Mutating a minibinder against a Flavobacteriaceae aminotransferase-fold enzyme

The target is an aminotransferase class I/II-fold pyridoxal phosphate-dependent enzyme from Flavobacteriaceae.

Target sequence: MGISLPSVYAAIQAMDDKAFIDRSRKLNAESREFVYATLKEMGIDYVPSSTSFIIFPIEMEGKAFLNKMQAELVGVRAFSFMNKNWCRVSMGTLEEMQTFAGALKKVLV

Starting minibinder: QSERQRQIDEFVELIDQAPPGDEEGLALVKILAQFRPKEYGSGATDFFKEMVRILEAKGDEHGKEFADIFKEFL

Computed backbone of the complex, before any changes:
Amino acid sequence: MGISLPSVYAAIQAMDDKAFIDRSRKLNAESREFVYATLKEMGIDYVPSSTSFIIFPIEMEGKAFLNKMQAELVGVRAFSFMNKNWCRVSMGTLEEMQTFAGALKKVLV
Amino acid sequence: QSERQRQIDEFVELIDQAPPGDEEGLALVKILAQFRPKEYGSGATDFFKEMVRILEAKGDEHGKEFADIFKEFL
Repeated sequence: MGISLPSVYAAIQAMDDKAFIDRSRKLNAESREFVYATLKEMGIDYVPSSTSFIIFPIEMEGKAFLNKMQAELVGVRAFSFMNKNWCRVSMGTLEEMQTFAGALKKVLV
Repeated sequence: QSERQRQIDEFVELIDQAPPGDEEGLALVKILAQFRPKEYGSGATDFFKEMVRILEAKGDEHGKEFADIFKEFL
């Protein structure tokens, strides 16, 4: 209790580094599996990976897709490659991915 | 330019823009390569062989790292 705040934070952080890393990996895996399930439900091609992002092809021009997703308050990336349009989404919390999935279904259907 | 050559050029451009040691870039290229339409017959691996040839010809570690990605498809 008499320890300065920086000293307390340093001690807590050193003790929790492994637990923090493990929690982050578990949360990313859960969010990633949720997104994959959404893509499968929608019939969208995807390749399983352990990355902190997912890419998948979309049937909409990238700028139009971004504008419609932004209107749903969801930030994603879009790009053109191999004569296709693609979405790139970063993994967030499960709640954030649920919001993303809701927006995706409204925009692509 | 043939569709295969167009795809080769697109992958080379993407790879040339990647910073050295970029693990996200390696992963992105590997995922995009997996989406490439299957080719059949005697030329089925020609795209991947040519990518390896071009990337190894650069003569540096950057080219070797990306060439190894495409070797996985051979």

Every structure and binding outcome here is predicted by a computer model, not measured.

What do the binder mutations F35L and R36E do in helix 2? Prediction: binding is reduced. F35 lies against the target's D45, Y46, V47, P57 and W86, whereas leucine reaches only F81 and W86. Glutamate at 36 loses arginine's contact with target M82. Either loss could be responsible, and the starting design remains the parent, the best design so far.

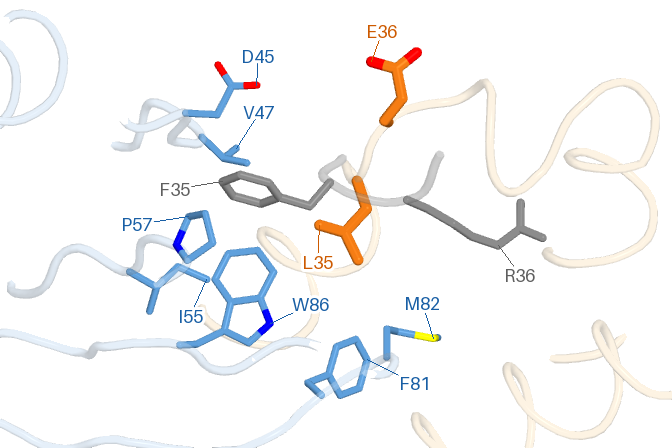
F35L and R36E near target V47, P57, M82 and W86, with old side chains gray, new ones orange and target residues blue. Throughout, dashed lines are the polar contacts of just the one model drawn; some don't hold up in repeat predictions, and the text doesn't count them.

What about E10Q and F11M in helix 1, with E24K in helix 2? Prediction: affinity falls sharply, and the binder cannot be placed reliably. In the parent, E10 and F11 engage target F81 and M82, while E24 forms a salt bridge with target R88. Lysine could repel that arginine, though this step cannot separate the mutations.

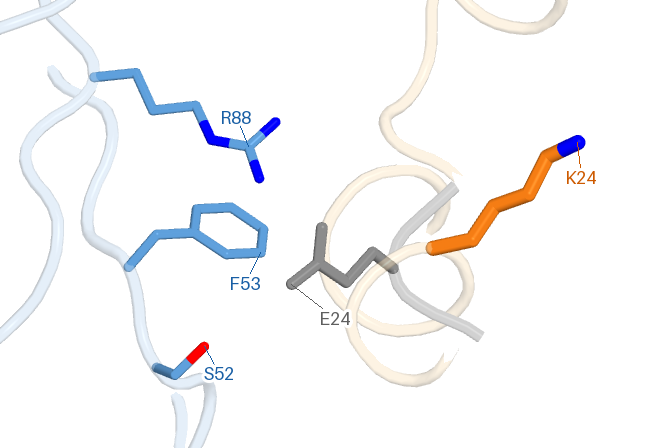
E24K overlaid on the parent's pose, beside target S52, F53 and R88.

How does the binder fare with E24D and E65R? Prediction: the modelled interface improves, and this variant becomes the parent. The shorter aspartate still meets target F53 but lacks the R88 salt bridge in this model. Binder position 65, in helix 4, makes no lasting target contact before or after. The contacts do not explain the gain.

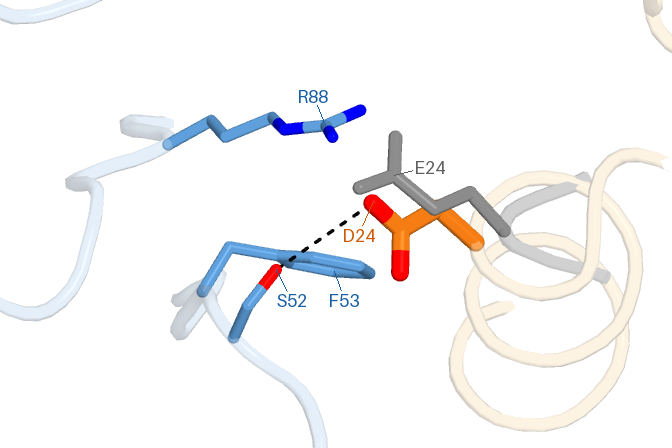
E24D beside target S52, F53 and R88.

What follows from L14M in helix 1 and R36K in helix 2? Prediction: binding is greatly reduced. Methionine loses leucine's contact with target F81, and lysine loses arginine's faint touch on M82. The binder shifts, and its Q7 and E10 let go of that same target patch. New contacts, including a salt bridge from binder K38 to target D45, apparently fail to compensate.

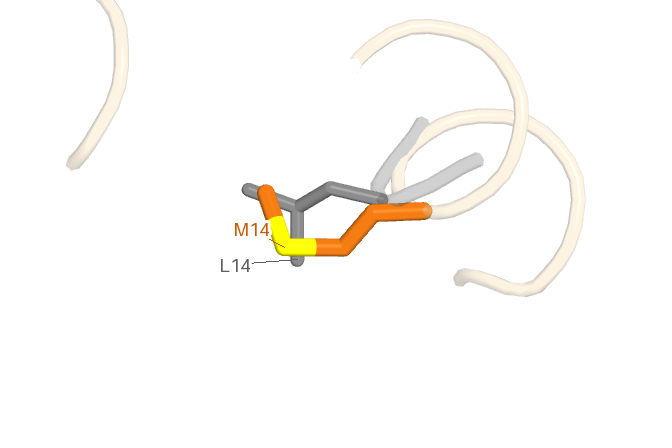
L14M, with the parent overlaid on the variant's pose.

What happens with D24N and F35R, both in helix 2? Prediction: the modelled interface deteriorates badly, leaving no dependable pose. Asparagine removes a negative charge beside target F53. Arginine replaces the ring nestled among target V47, P57 and W86, a largely nonpolar setting that probably suits a charged side chain poorly.

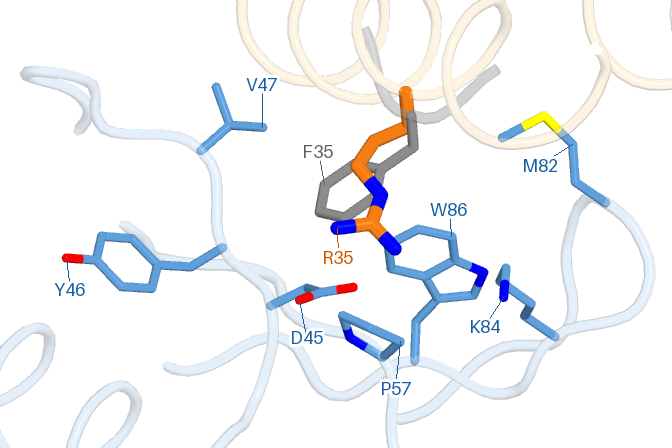
F35R overlaid on the parent's pose, among target D45, Y46, V47, P57 and W86.

How do two valines, L32V and R36V, affect helix 2? Prediction: affinity falls steeply. L32 spans the target's strand residues I55, F79, F81 and W86, but the shorter valine keeps only F81 and W86. Binder V36 rests against target M82, while binder L28 loses target I55. Shorter reach may be the cost, along with valine's modest tendency to form helices.

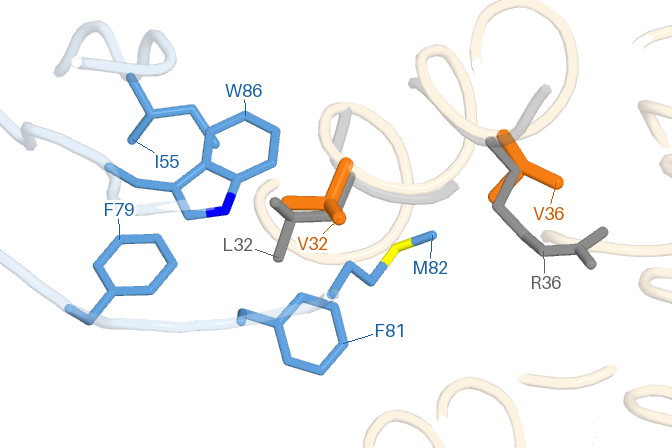
L32V and R36V with target I55, F79, F81, M82 and W86.

What is the effect of F11L with F35A? Prediction: the pair weakens binding severely, and no trustworthy pose emerges. The parent's F11 covers target F81 and M82, and its F35 fills the space by target V47, P57 and W86. Both replacements stay nonpolar, which suggests that size and shape matter at one or both sites.

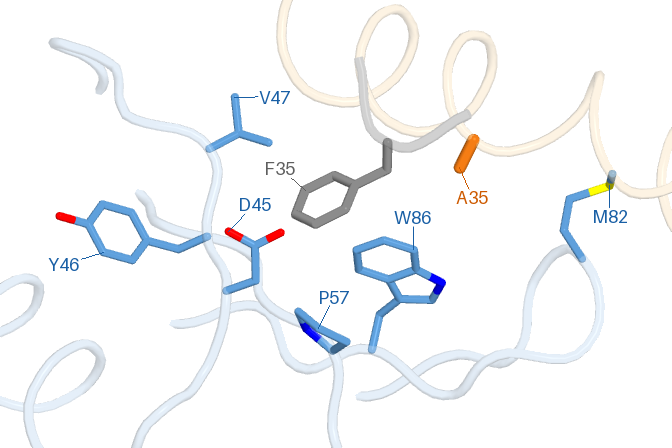
F35A with target Y46, V47, P57 and W86.

Where do E10M and F35P lead? Prediction: binding is strongly reduced, with the binder's placement uncertain. Methionine lacks the polar tip of E10, a residue that hydrogen bonds to the backbone of target M82. Proline removes the aromatic ring at 35 and, having no backbone amide hydrogen, may also distort helix 2.

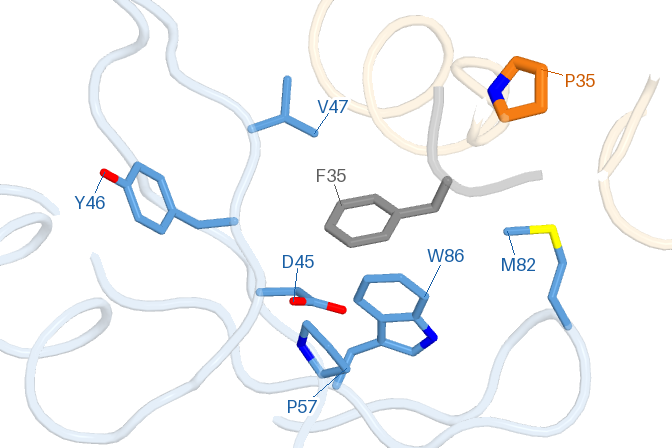
F35P overlaid on the parent's pose, near target Y46, V47, P57 and W86.

What comes of combining E10D, F35W and R36L? Prediction: the modelled interface deteriorates greatly. Tryptophan keeps phenylalanine's partners, L36 meets target M82, and binder K38 pairs with target D45. However, D10 touches target F81 without the hydrogen bond to M82, and binder L32 loses target F79. The bulkier ring might nudge the helices out of position, but these modest contact changes do not fully explain the drop.

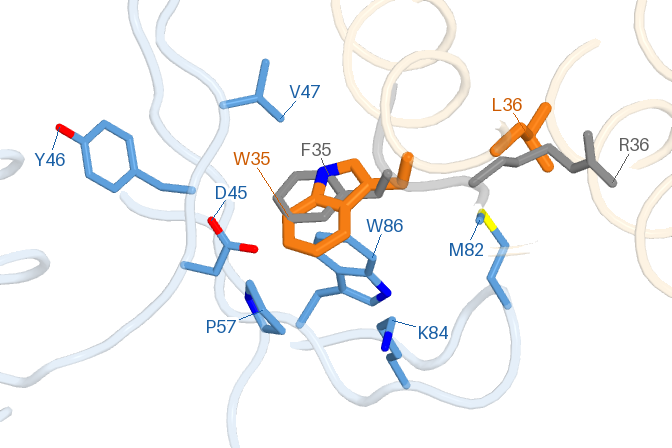
F35W and R36L with target V47, P57, M82 and W86.

What do R6Q and Q7H in helix 1 do alongside P37A in helix 2? Prediction: affinity rises, and all three mutations pass into the parent. Q6 grazes target N83, H7 keeps glutamine's contact with target M82, and A37 has no steady partner. Elsewhere, binder L32 and R36 settle against target M82, and binder K38 forms a salt bridge with target D45. Replacing proline may let helix 2 sit better, though no variant tests that alone.

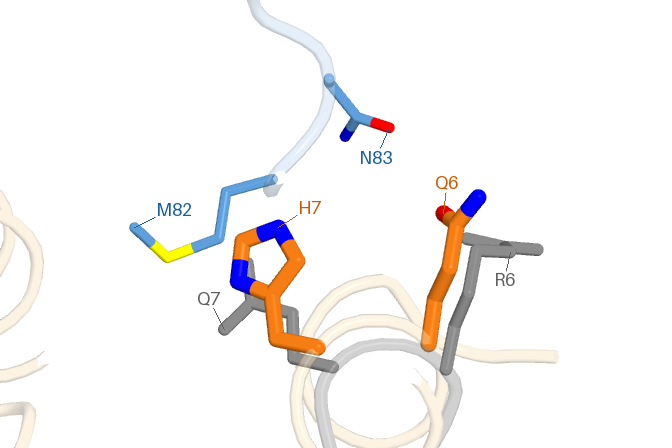
Q7H and R6Q beside target M82 and N83.

How does this parent respond to Q6K, I31V and L32G? Prediction: binding is reduced by a wide margin. Valine leaves isoleucine's target partners S49, F53 and I55 for W86. Glycine only skims target F81 and M82, and K6 loses target N83. The binder moves, pulling its H7 and E10 off the target. Stripping the leucine from the middle of the interface is a plausible cause.

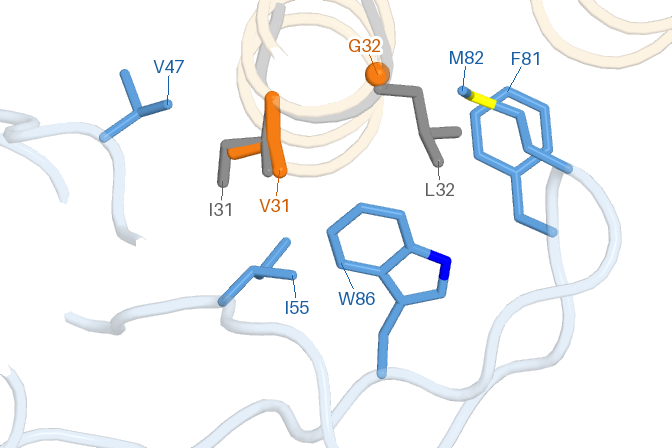
I31V and L32G near target I55, F81, M82 and W86, with the parent overlaid on the variant's pose.

What if helix 2 takes L28M and I31L? Prediction: binding is essentially unchanged, so the parent stays. L31 retains target S49, F53 and I55. M28 keeps target F53 and trades I55 for F79 and R88, while binder D24 slips off target F53. This patch seems to accept some reshuffling of similarly sized nonpolar side chains.

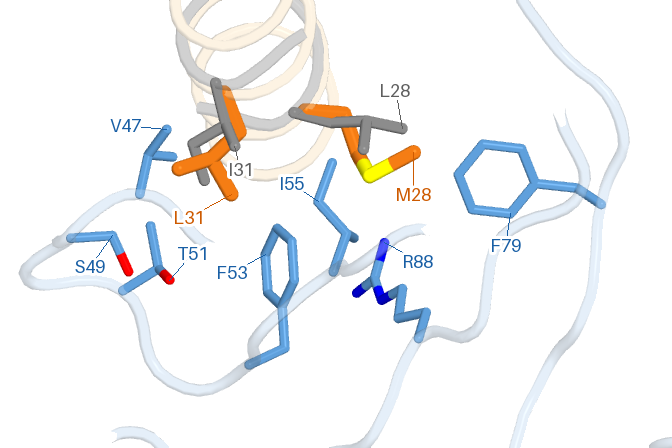
I31L and L28M with target S49, F53, I55, F79 and R88.

How about H7I, D24S and I31Q? Prediction: affinity holds about level, and the mutations are not kept. I7 still meets target M82. S24 hydrogen bonds to target R88, where the current parent's D24 makes a salt bridge. Q31 stays against target S49 and I55, adding hydrogen bonds to S49, T51 and the backbone of F53 and I55. Those bonds may only repay the cost of taking a polar group out of water.

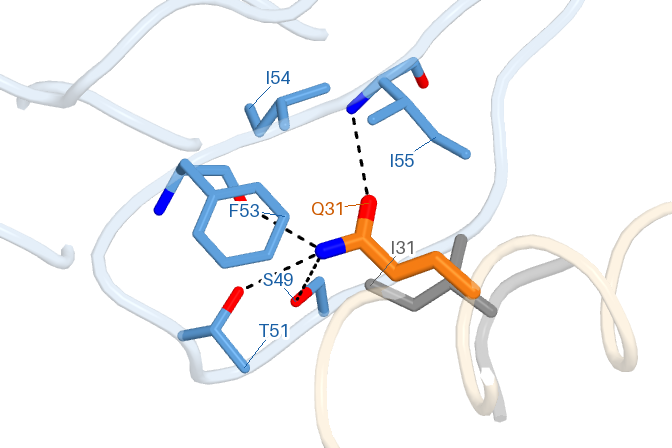
I31Q among target S49, T51, F53 and I55.

What results from E10Y, F35T and E39G? Prediction: the combination weakens binding drastically, and the model finds no convincing arrangement. Threonine is probably too small to cover F35's patch around target V47, I55 and W86. Tyrosine alters the link to target F81 and M82, while glycine removes a glancing contact with target K84 and may loosen helix 2.

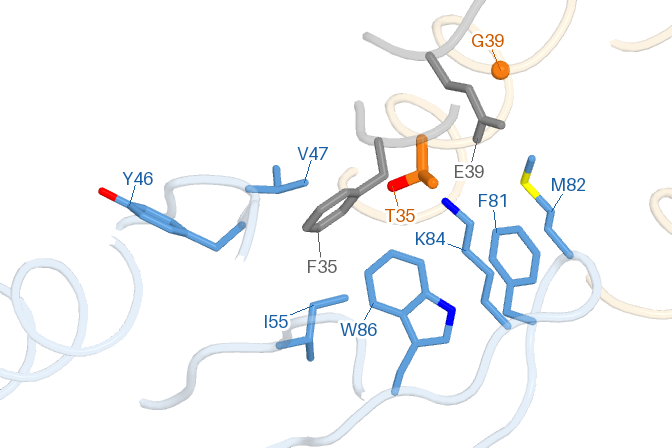
F35T and E39G with target V47, I55, K84 and W86.

What do F11I, L28Y and E39A bring? Prediction: affinity drops heavily, with no reliable pose to inspect. Isoleucine removes the ring facing target F81 and M82, and tyrosine may crowd the space L28 occupies against target F53 and I55. E39 only brushes target K84, so its loss seems a less likely cause.

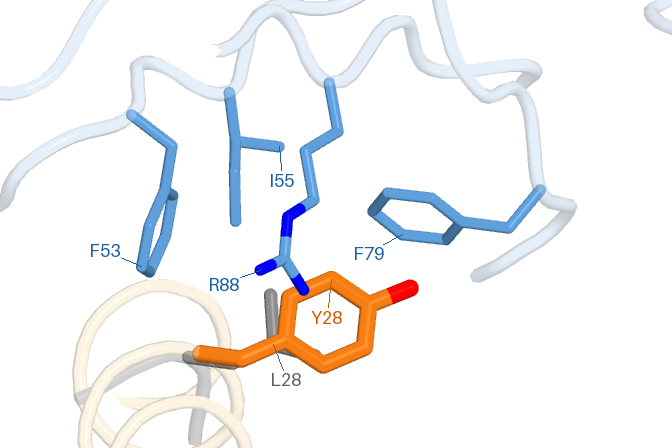
L28Y with target F53, I55, F79 and R88.

What happens when E10D is paired with L28I? Prediction: the modelled interface is about as good as before, and the parent is retained. D10 keeps both target F81 and the hydrogen bond to M82's backbone, and I28 keeps target F53 and I55. Binder A27 loses target F53, and binder I31 and L32 lose target I55, at little apparent cost. Aspartate's tolerance here hints that F35W or R36L drove the drop in the earlier E10D step, although the parent differed.

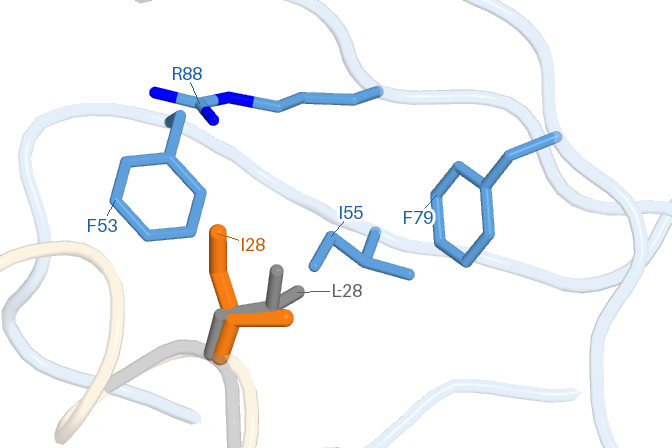
L28I with target F53, I55, F79 and R88.

How do E10Y, F11M and D24I play out? Prediction: binding is sharply reduced. Y10 stays on target F81, but its hydrogen bond moves from the backbone of M82 to that of S80. M11 loses target M82, and I24, unable to form a salt bridge, merely grazes target F53 and R88. Binder L14 also loses target F81, and binder L32 loses target M82 and W86, so the disturbance spreads beyond the mutated sites.

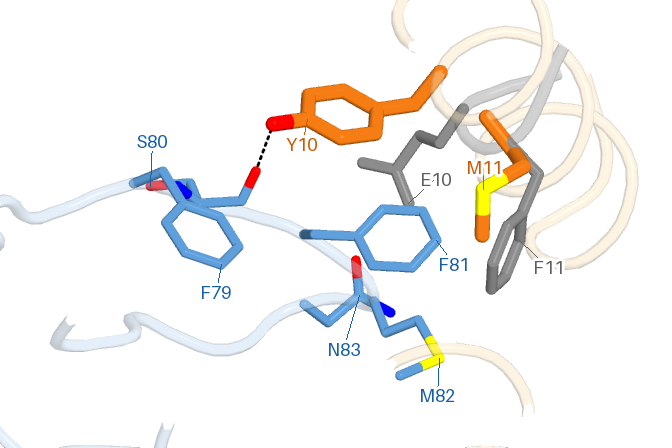
E10Y and F11M beside target S80, F81 and M82.

The best design overall carries R6Q, Q7H, E24D, P37A and E65R. Its predicted binding is far better than the starting design's, and its interface is modelled with confidence.

Final sequence: QSERQQHIDEFVELIDQAPPGDEDGLALVKILAQFRAKEYGSGATDFFKEMVRILEAKGDEHGKRFADIFKEFL

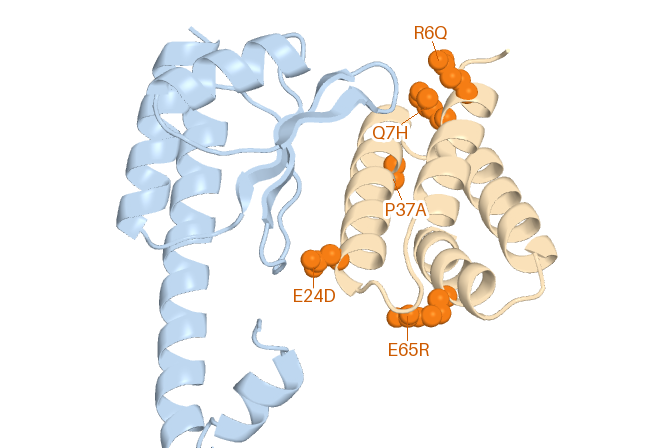
The final complex, with the target pale blue, the binder pale orange and side chains that differ from the start as orange spheres.

The predictions favor a binder that lays a nonpolar face of helix 2 across the target's strands. Phenylalanine is preferred at 35, against target V47, P57 and W86, and leucine at 32, against target I55, F81, M82 and W86. Helix 1 holds the target's F81 and M82 patch with an aromatic F11, a nonpolar L14 and an acidic residue at 10 that hydrogen bonds to the backbone. Every variant replacing binder F11, L14, L32 or F35 has weaker predicted binding, though each also carries other mutations.

Elsewhere the models allow more freedom. Binder position 28 accepts leucine, isoleucine or methionine, and 31 accepts isoleucine, leucine or a hydrogen-bonding glutamine. Aspartate or serine at 24 suits the site by target R88. Binder K38 pairs with target D45, but that bridge also appears in variants with much weaker predicted binding, so it is not enough alone. The gains come from groups of mutations at the rim or away from the target that leave the central residues intact. The predictions argue against shrinking, enlarging or charging that center, putting glycine or proline into the contact stretch of helix 2, and facing target R88 with a positive or purely nonpolar residue at binder position 24.